Tuning a minibinder against a plasmid stabilization system protein

The target is the plasmid stabilization system protein from Owenweeksia hongkongensis.

Target sequence: MEGYREIYWESLAQAKLNKVLLYLLENWEGKHATQFFDKLNGIVKKLARNPEIGTRIGPTQGSYSFPYSYYRVVYHFDKEKLIVTNFIDMRSSEELK

Starting binder sequence: MTEEEIIEEILRAVGSLFSRRWREKNEPRRRAIIREAIRRAGGNGASLWDIQYEYLRLLLERQ

Backbone model:
């Protein structure tokens, strides 16, 4: 078994993920939502193992981002944890922070 | 964490996923599915993310 950091989602990021999953369930077949979520899980676990593969966001915040579909996963980490802090739709005007 | 504590954390995390009316109608069913997700993730010692992943996948497959 490969060791990786524990994965936590802050409430903002979780709420945004929930909205995306609901949208997929309402507007697409369930298999699309399942595929989306399976791939997201794989990405988050990859980041938990090797978080430095993402793009660093600004020098003072210590945050990183990693692209997935139309979204960016925004996170920070330490030796023990990967903490997802935002899940941003890149088609929106929301800033990467 | 106890099984009940895990269930409450999962319900809190994904509580906005469905309408309030749906959640009230399906409350016992949701808890049963979370218990199944706990088992699939490896029991009460599994990470909350793994349990949440199994739970949401079960919900998505059953919708």
């Amino acid at each position: 078994m490969e060791g990786y950091r524990e994965i936590y989602w802050e409430s903002l990021a979780q709420a945004k993920l929930n909205k995306v999953l609901l949208y997929l369930l309402e507007n697409w077949e369930g298999k699309h939502a399942t595929q989306f979520f399976d791939k997201l899980n794989g990405i988050v676990k990859k980041l938990a193992r090797n978080p430095e593969i993402g793009t660093r966001i600004g020098p003072t915040q210590g945050s990183y981002s990693f692209p997935y579909s139309y979204y960016r996963v925004v996170y920070h980490f330490d030796k023990e944890k990967l903490i997802v802090t935002n899940f941003i739709d890149m088609r929106s005007s929301e800033e990467l922070k | 964490m106890t099984e009940e504590e895990i269930i409450e954390e999962i319900l809190r995390a994904v509580g906005s996923l469905f309408s309030r009316r749906w959640r009230e109608k399906n409350e016992p069913r949701r808890r049963a599915i979370i218990r199944e997700a706990i088992r699939r993730a490896g029991g009460n010692g599994a990470s909350l993310w793994d349990i949440q992943y199994e739970y949401l996948r079960l919900l998505l497959e059953r919708q």

All structures and binding effects here are computed, and none has been checked by experiment.

The first step makes two substitutions in the binder's first helix, A13N and V14T, and predicted affinity rises sharply. N13 keeps alanine's packing against target Q14 and its backbone hydrogen bond to target N18, while T14 only grazes N18. Elsewhere, binder L56 gains contact with target L21. Polar side chains may suit this amide-bearing patch, though neither substitution can be credited alone. This design becomes the baseline.

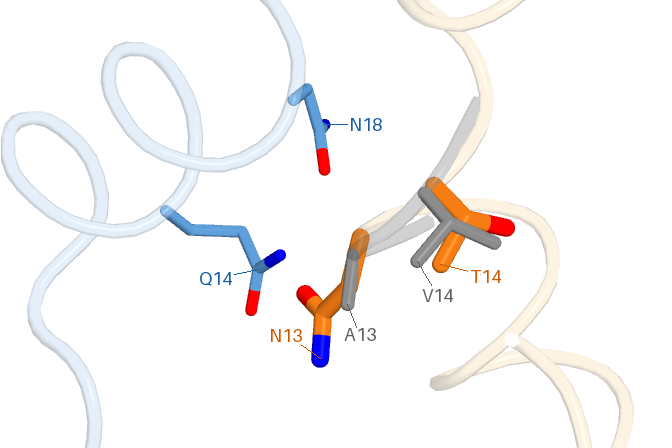
A13N and V14T beside target Q14 and N18, with old side chains gray, new ones orange and target residues blue. Each close-up shows one of several predicted models, with close polar atoms joined by dashes; some don't hold up in repeat predictions, and the text doesn't count them.

Next come S16Y and Y53F. Predicted binding is much weaker, and the binder has no reliable placement. In the baseline, S16 hydrogen bonds to target N18, while Y53 lies against target F37, D38 and N41 and hydrogen bonds to D38. Phenylalanine lacks the hydroxyl for that bond, and tyrosine may be too large for serine's place. Both are dropped.

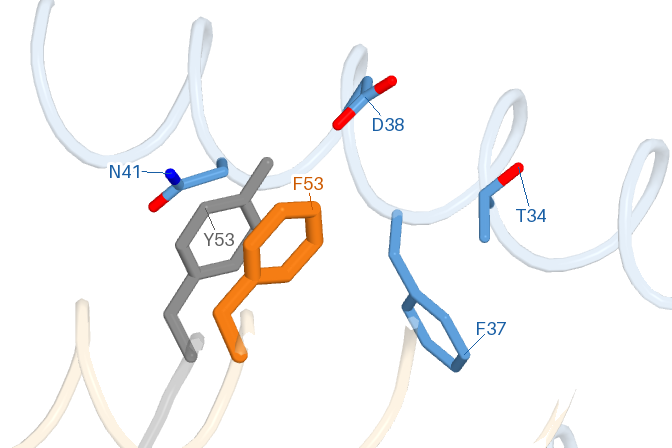
Y53F with target T34, F37, D38 and N41.

With W49L and Y53R, predicted affinity falls steeply. The new arrangement is uncertain, but the baseline's W49, in the third helix, contacts target I7, W9, L17 and F37 and hydrogen bonds to N41. Leucine probably covers less of that hydrophobic patch, and its side chain cannot hydrogen bond, while Y53R removes the neighboring aromatic ring. The baseline stands.

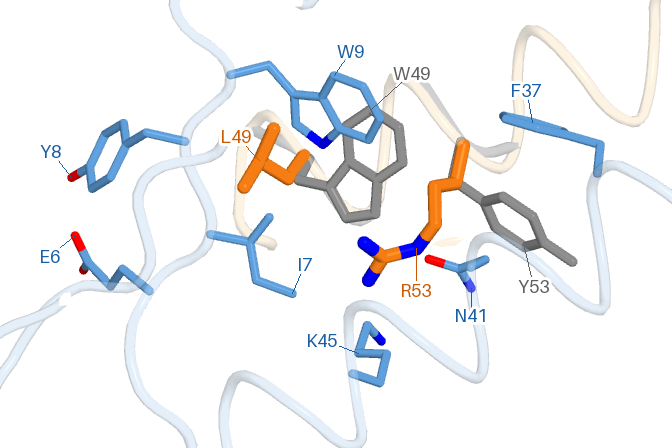
W49L and Y53R laid onto the earlier design's pose, near target I7, W9, F37 and N41.

Combining S16D with L60A is predicted to weaken binding greatly. D16 loses serine's hydrogen bond to target N18. Binder L60 rests against target L25, A33, T34 and F37, whereas alanine only skims G30 and T34, and binder L56 also loses target L21. Both the missing bond and the thinner hydrophobic packing could contribute, and neither substitution is kept.

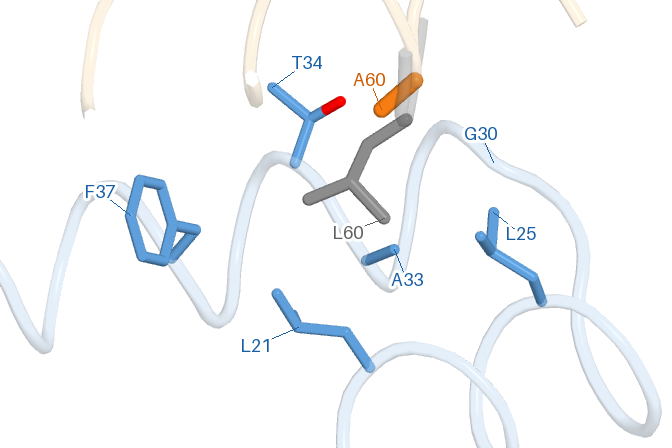
L60A among target L25, G30, A33, T34 and F37.

The following step pairs T14D with E61R, and the modelled interface deteriorates badly. D14 has no consistent target contact, and R61 brushes target T34 just as glutamate does. The larger changes are elsewhere: binder N13, L17 and W49 lose their packing with target Q14, L21 and L17 respectively, although binder L60 gains target L21. This suggests a shift in how the binder sits, and the pair is discarded.

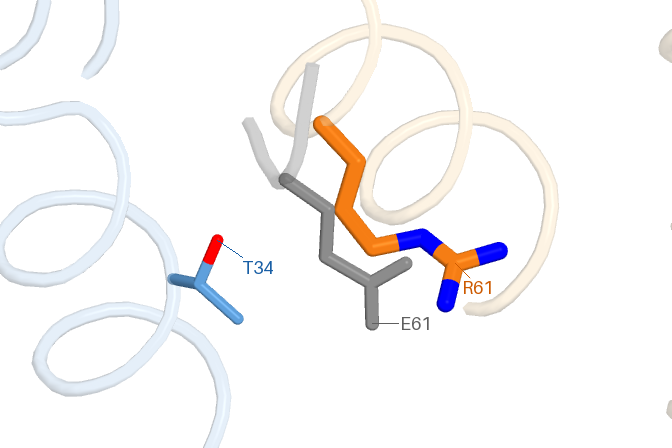
E61R next to target T34.

R57W and Q63K together make predicted binding far weaker, leaving no trustworthy bound structure. In the baseline, R57 lies along target T34 and D38 and forms a salt bridge with D38, which neutral tryptophan cannot do. Binder Q63, at the end of the chain, touches target L25 and G30 and hydrogen bonds to the backbone of target W28, so its replacement may also matter. The baseline is unchanged.

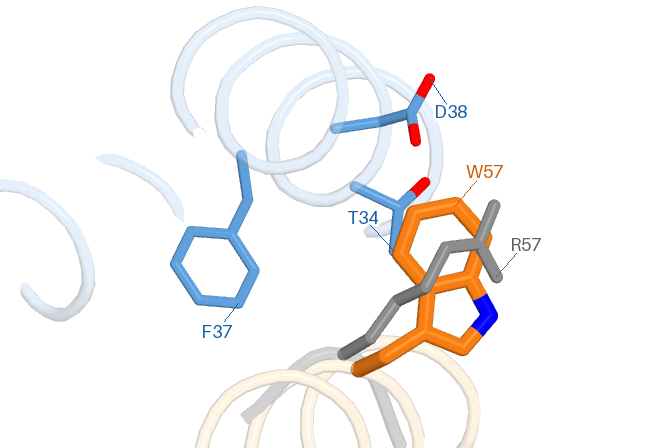
R57W with target T34, F37 and D38.

When R57A is combined with E61I, predicted affinity falls a long way. The binder cannot be placed with confidence. Alanine offers neither the charge nor the reach to pair with target D38, while the original E61 hardly meets the target. That makes R57A the likelier cause, though both substitutions are set aside.

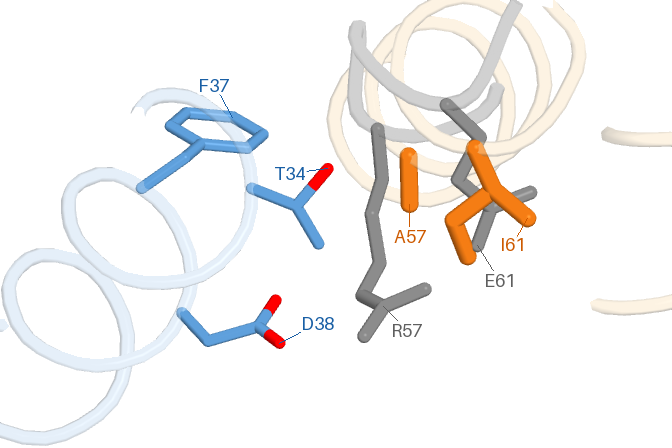
R57A and E61I facing target T34, F37 and D38.

With R57H and Q63Y, the modelled interface deteriorates severely. H57 still touches target T34, but offers D38 a hydrogen bond in place of the salt bridge. Y63 keeps target L25 while losing G30 and the W28 backbone bond, and binder W49, L56 and L60 each lose some packing. A short, mostly neutral histidine may be a poor stand-in for arginine. Neither substitution carries forward.

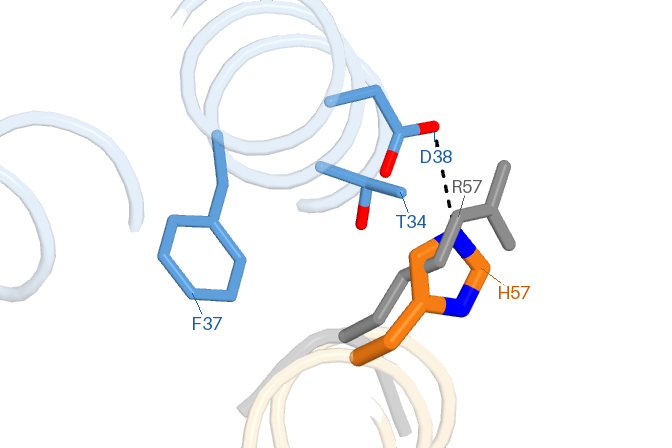
R57H beside target T34, F37 and D38.

Y53L plus L60K is predicted to weaken binding drastically, with no dependable geometry to inspect. Both original residues contact target F37. Leucine at 53 gives up the ring and the hydrogen bond to target D38, and lysine at 60 would bring a charge to a largely nonpolar patch. Either could be costly, and the baseline stays.

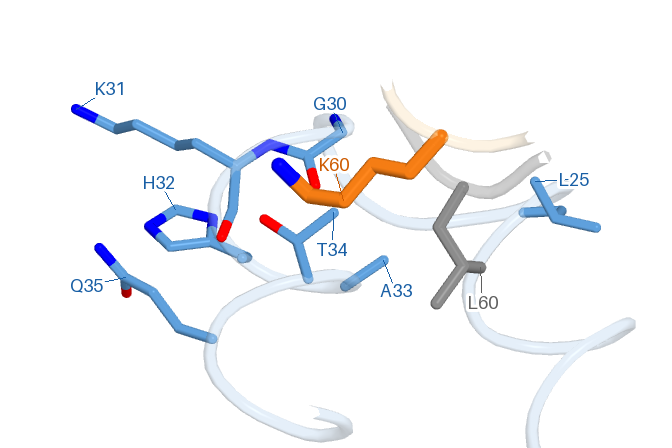
L60K laid onto the earlier design's pose, near target L25, G30, A33 and T34.

Another step introduces N13Q and Y53S. Predicted binding is far weaker, and the binder's position is unresolved. N13 bonds to target N18 through its backbone, which glutamine could in principle preserve. Serine has a hydroxyl but is probably too short to reproduce tyrosine's contacts with target F37, D38 and N41. The pair is rejected.

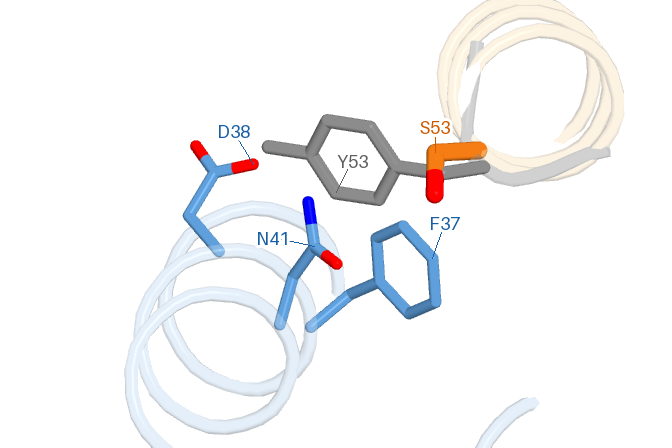
Y53S with target F37, D38 and N41.

With G15A and E61I, the modelled interface improves. The contacts do not explain why: binder position 15 has no stable target contact before or after, and position 61 still only grazes target T34. Alanine favors helices more than glycine does and may steady the first helix, but its effect cannot be separated from that of E61I. Both join the baseline.

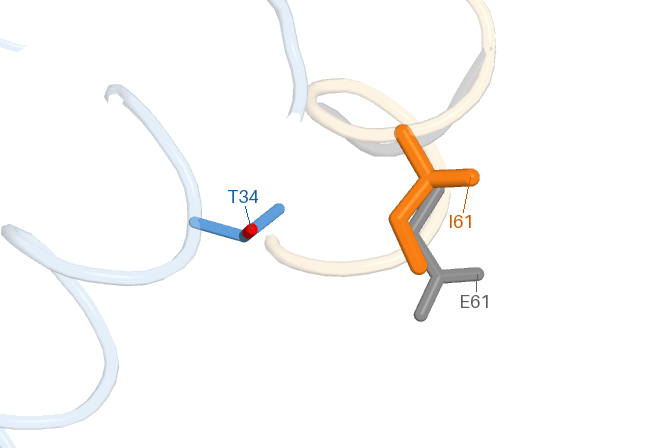
E61I next to target T34.

L17M and L60F follow, and predicted affinity falls sharply. M17 keeps target N18 and L21 but loses L22, while F60 gains target L21 and loses T34. Binder W49, L56 and Q63 also lose their packing with target L17, L21 and L25 respectively. The bulkier ring may be displacing its neighbors, although this step alone cannot assign the cause. The baseline is retained.

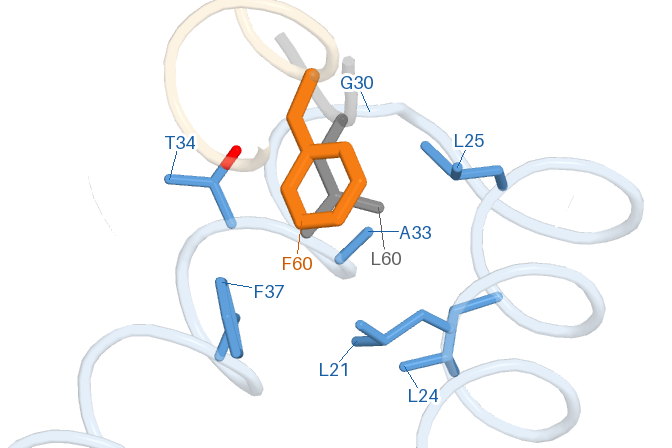
L60F among target L21, L25, A33, T34 and F37.

With L17F and L56F, predicted binding is much weaker. F17 adds target L25 to leucine's contacts, and F56 keeps target L21 and F37. Binder R57 gains target F37, while binder L60 loses T34. These contacts do not account for so large a decline, though rigid rings might fit poorly even while touching more of the target. Neither phenylalanine is kept.

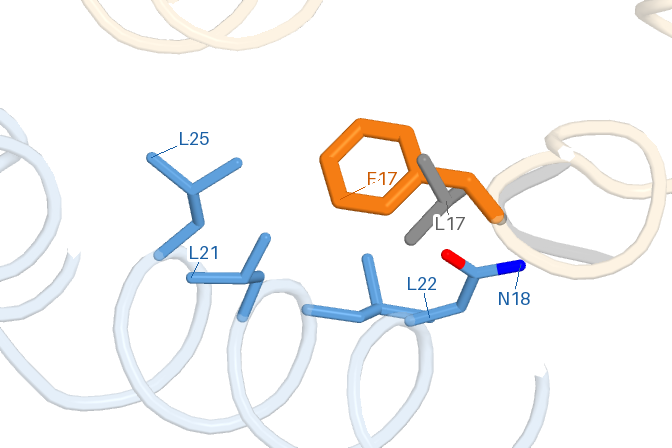
L17F with target N18, L21, L22 and L25.

Y53M together with the reversion I61E is predicted to weaken binding greatly, and no convincing bound arrangement emerges. Methionine is hydrophobic, but lacks the flat ring and hydroxyl that Y53 presents to target F37, D38 and N41. Restoring glutamate at binder position 61 may also undo some of the earlier gain. Neither is adopted.

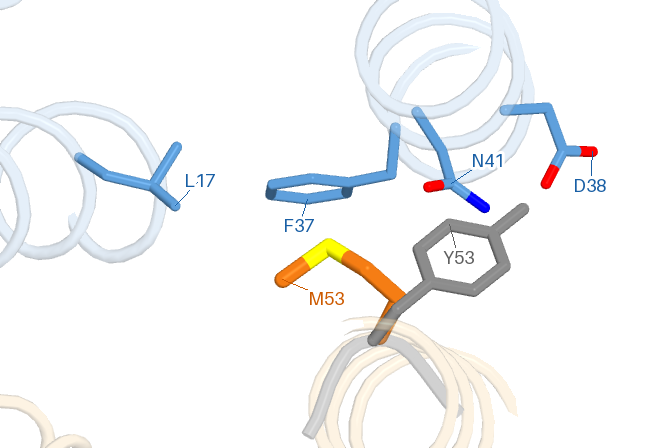
Y53M near target L17, F37, D38 and N41.

The next step combines S16A with Y53R, and predicted affinity falls heavily. Where the binder sits is unclear, so only the baseline's contacts offer clues. Alanine removes the hydroxyl that S16 offers target N18. Arginine could in principle pair with target D38, but probably cannot reproduce the way tyrosine's ring lies against F37 and N41. The baseline takes neither substitution.

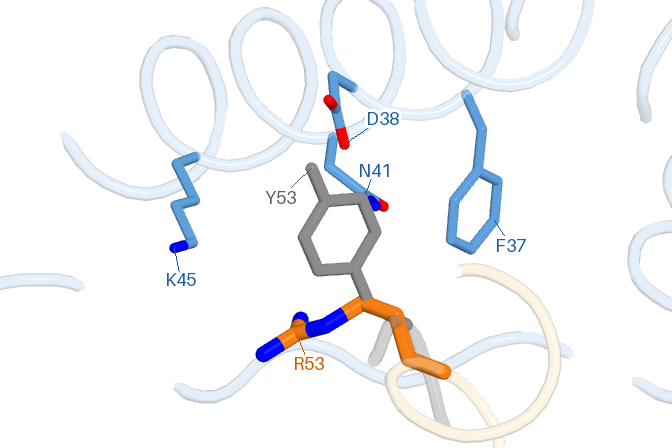
Y53R with target F37, D38, N41 and K45.

L17M is then made alone in the binder's first helix, and predicted affinity rises. Methionine contacts target N18 and L21 and gives up L22, so added contacts are not the explanation. Its flexible side chain may simply settle more comfortably here than leucine or phenylalanine. The result also points to L60F, alone or in combination, as the problem in the earlier pairing. M17 enters the baseline.

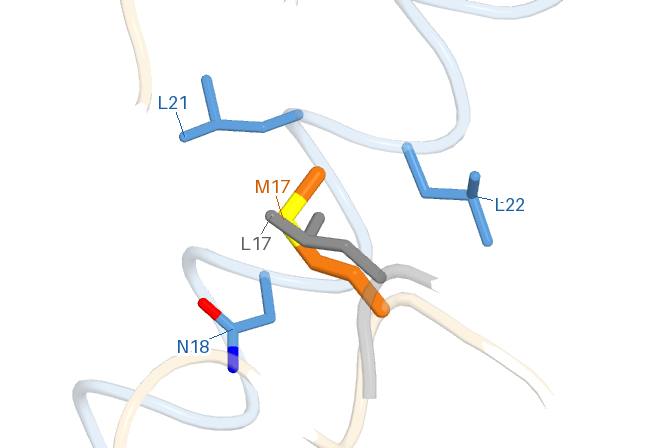
L17M beside target N18, L21 and L22.

Y53M and I61E are tried again, now with M17 in place, and the modelled interface deteriorates greatly. This time there is a structure to examine. M53 keeps target F37 but loses the packing against D38 and N41 and the hydrogen bond to D38, while E61 rests on target T34 as isoleucine does. Binder W49 and R57 also lose their packing with target F37 and D38 respectively. The losses cluster around binder position 53, suggesting that tyrosine helps seat its neighbors, though I61E may contribute too. Both are discarded.

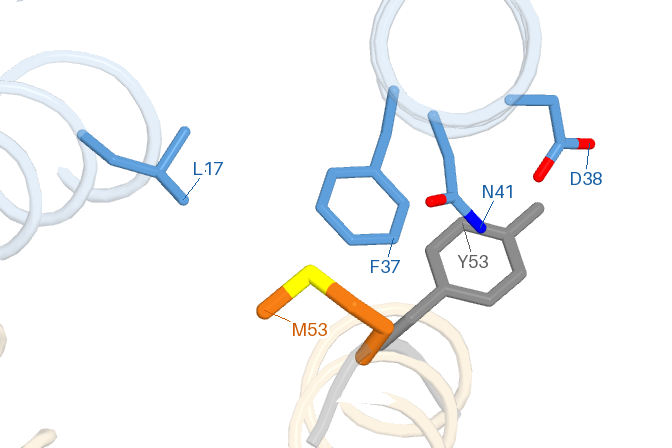
Y53M among target L17, F37, D38 and N41.

The best design overall carries A13N, V14T, G15A, L17M and E61I. Its predicted binding is far stronger than that of the starting binder, and its interface is modelled with confidence.

Final binder sequence: MTEEEIIEEILRNTASMFSRRWREKNEPRRRAIIREAIRRAGGNGASLWDIQYEYLRLLLIRQ

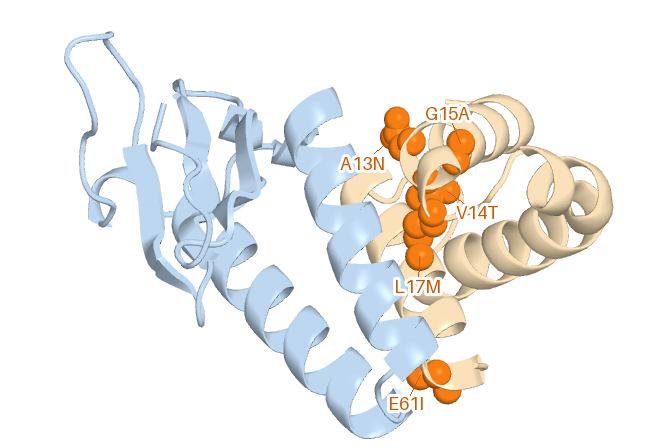
The whole final complex, with the target pale blue, the binder pale orange and the side chains that differ from the start as orange spheres.

For this target, the predictions favor a binder whose third helix covers the hydrophobic surface around target F37 and meets the polar residues along its edge. That means tryptophan at binder position 49 against target I7, W9, L17 and F37, tyrosine at 53 to supply both a ring and a hydrogen bond to target D38, arginine at 57 for the salt bridge to that same aspartate, and medium-sized leucines at 56 and 60. Binder D50 pairs with target K45 and binder Q52 hydrogen bonds to target Q14, but neither is varied here.

On the binder's first helix, the predictions favor a small hydrogen-bonding serine at 16 facing target N18 and a flexible methionine at 17 against target L21. Around the margins they favor neutral polar residues at binder positions 13 and 14, and alanine at 15 together with isoleucine at 61. They argue against replacing binder W49, Y53 or R57, shrinking or charging position 60, putting phenylalanine at 17, 56 or 60, and combining aspartate at 14 with arginine at 61. Only L17M is tested alone, so the other preferences are inferences from paired substitutions.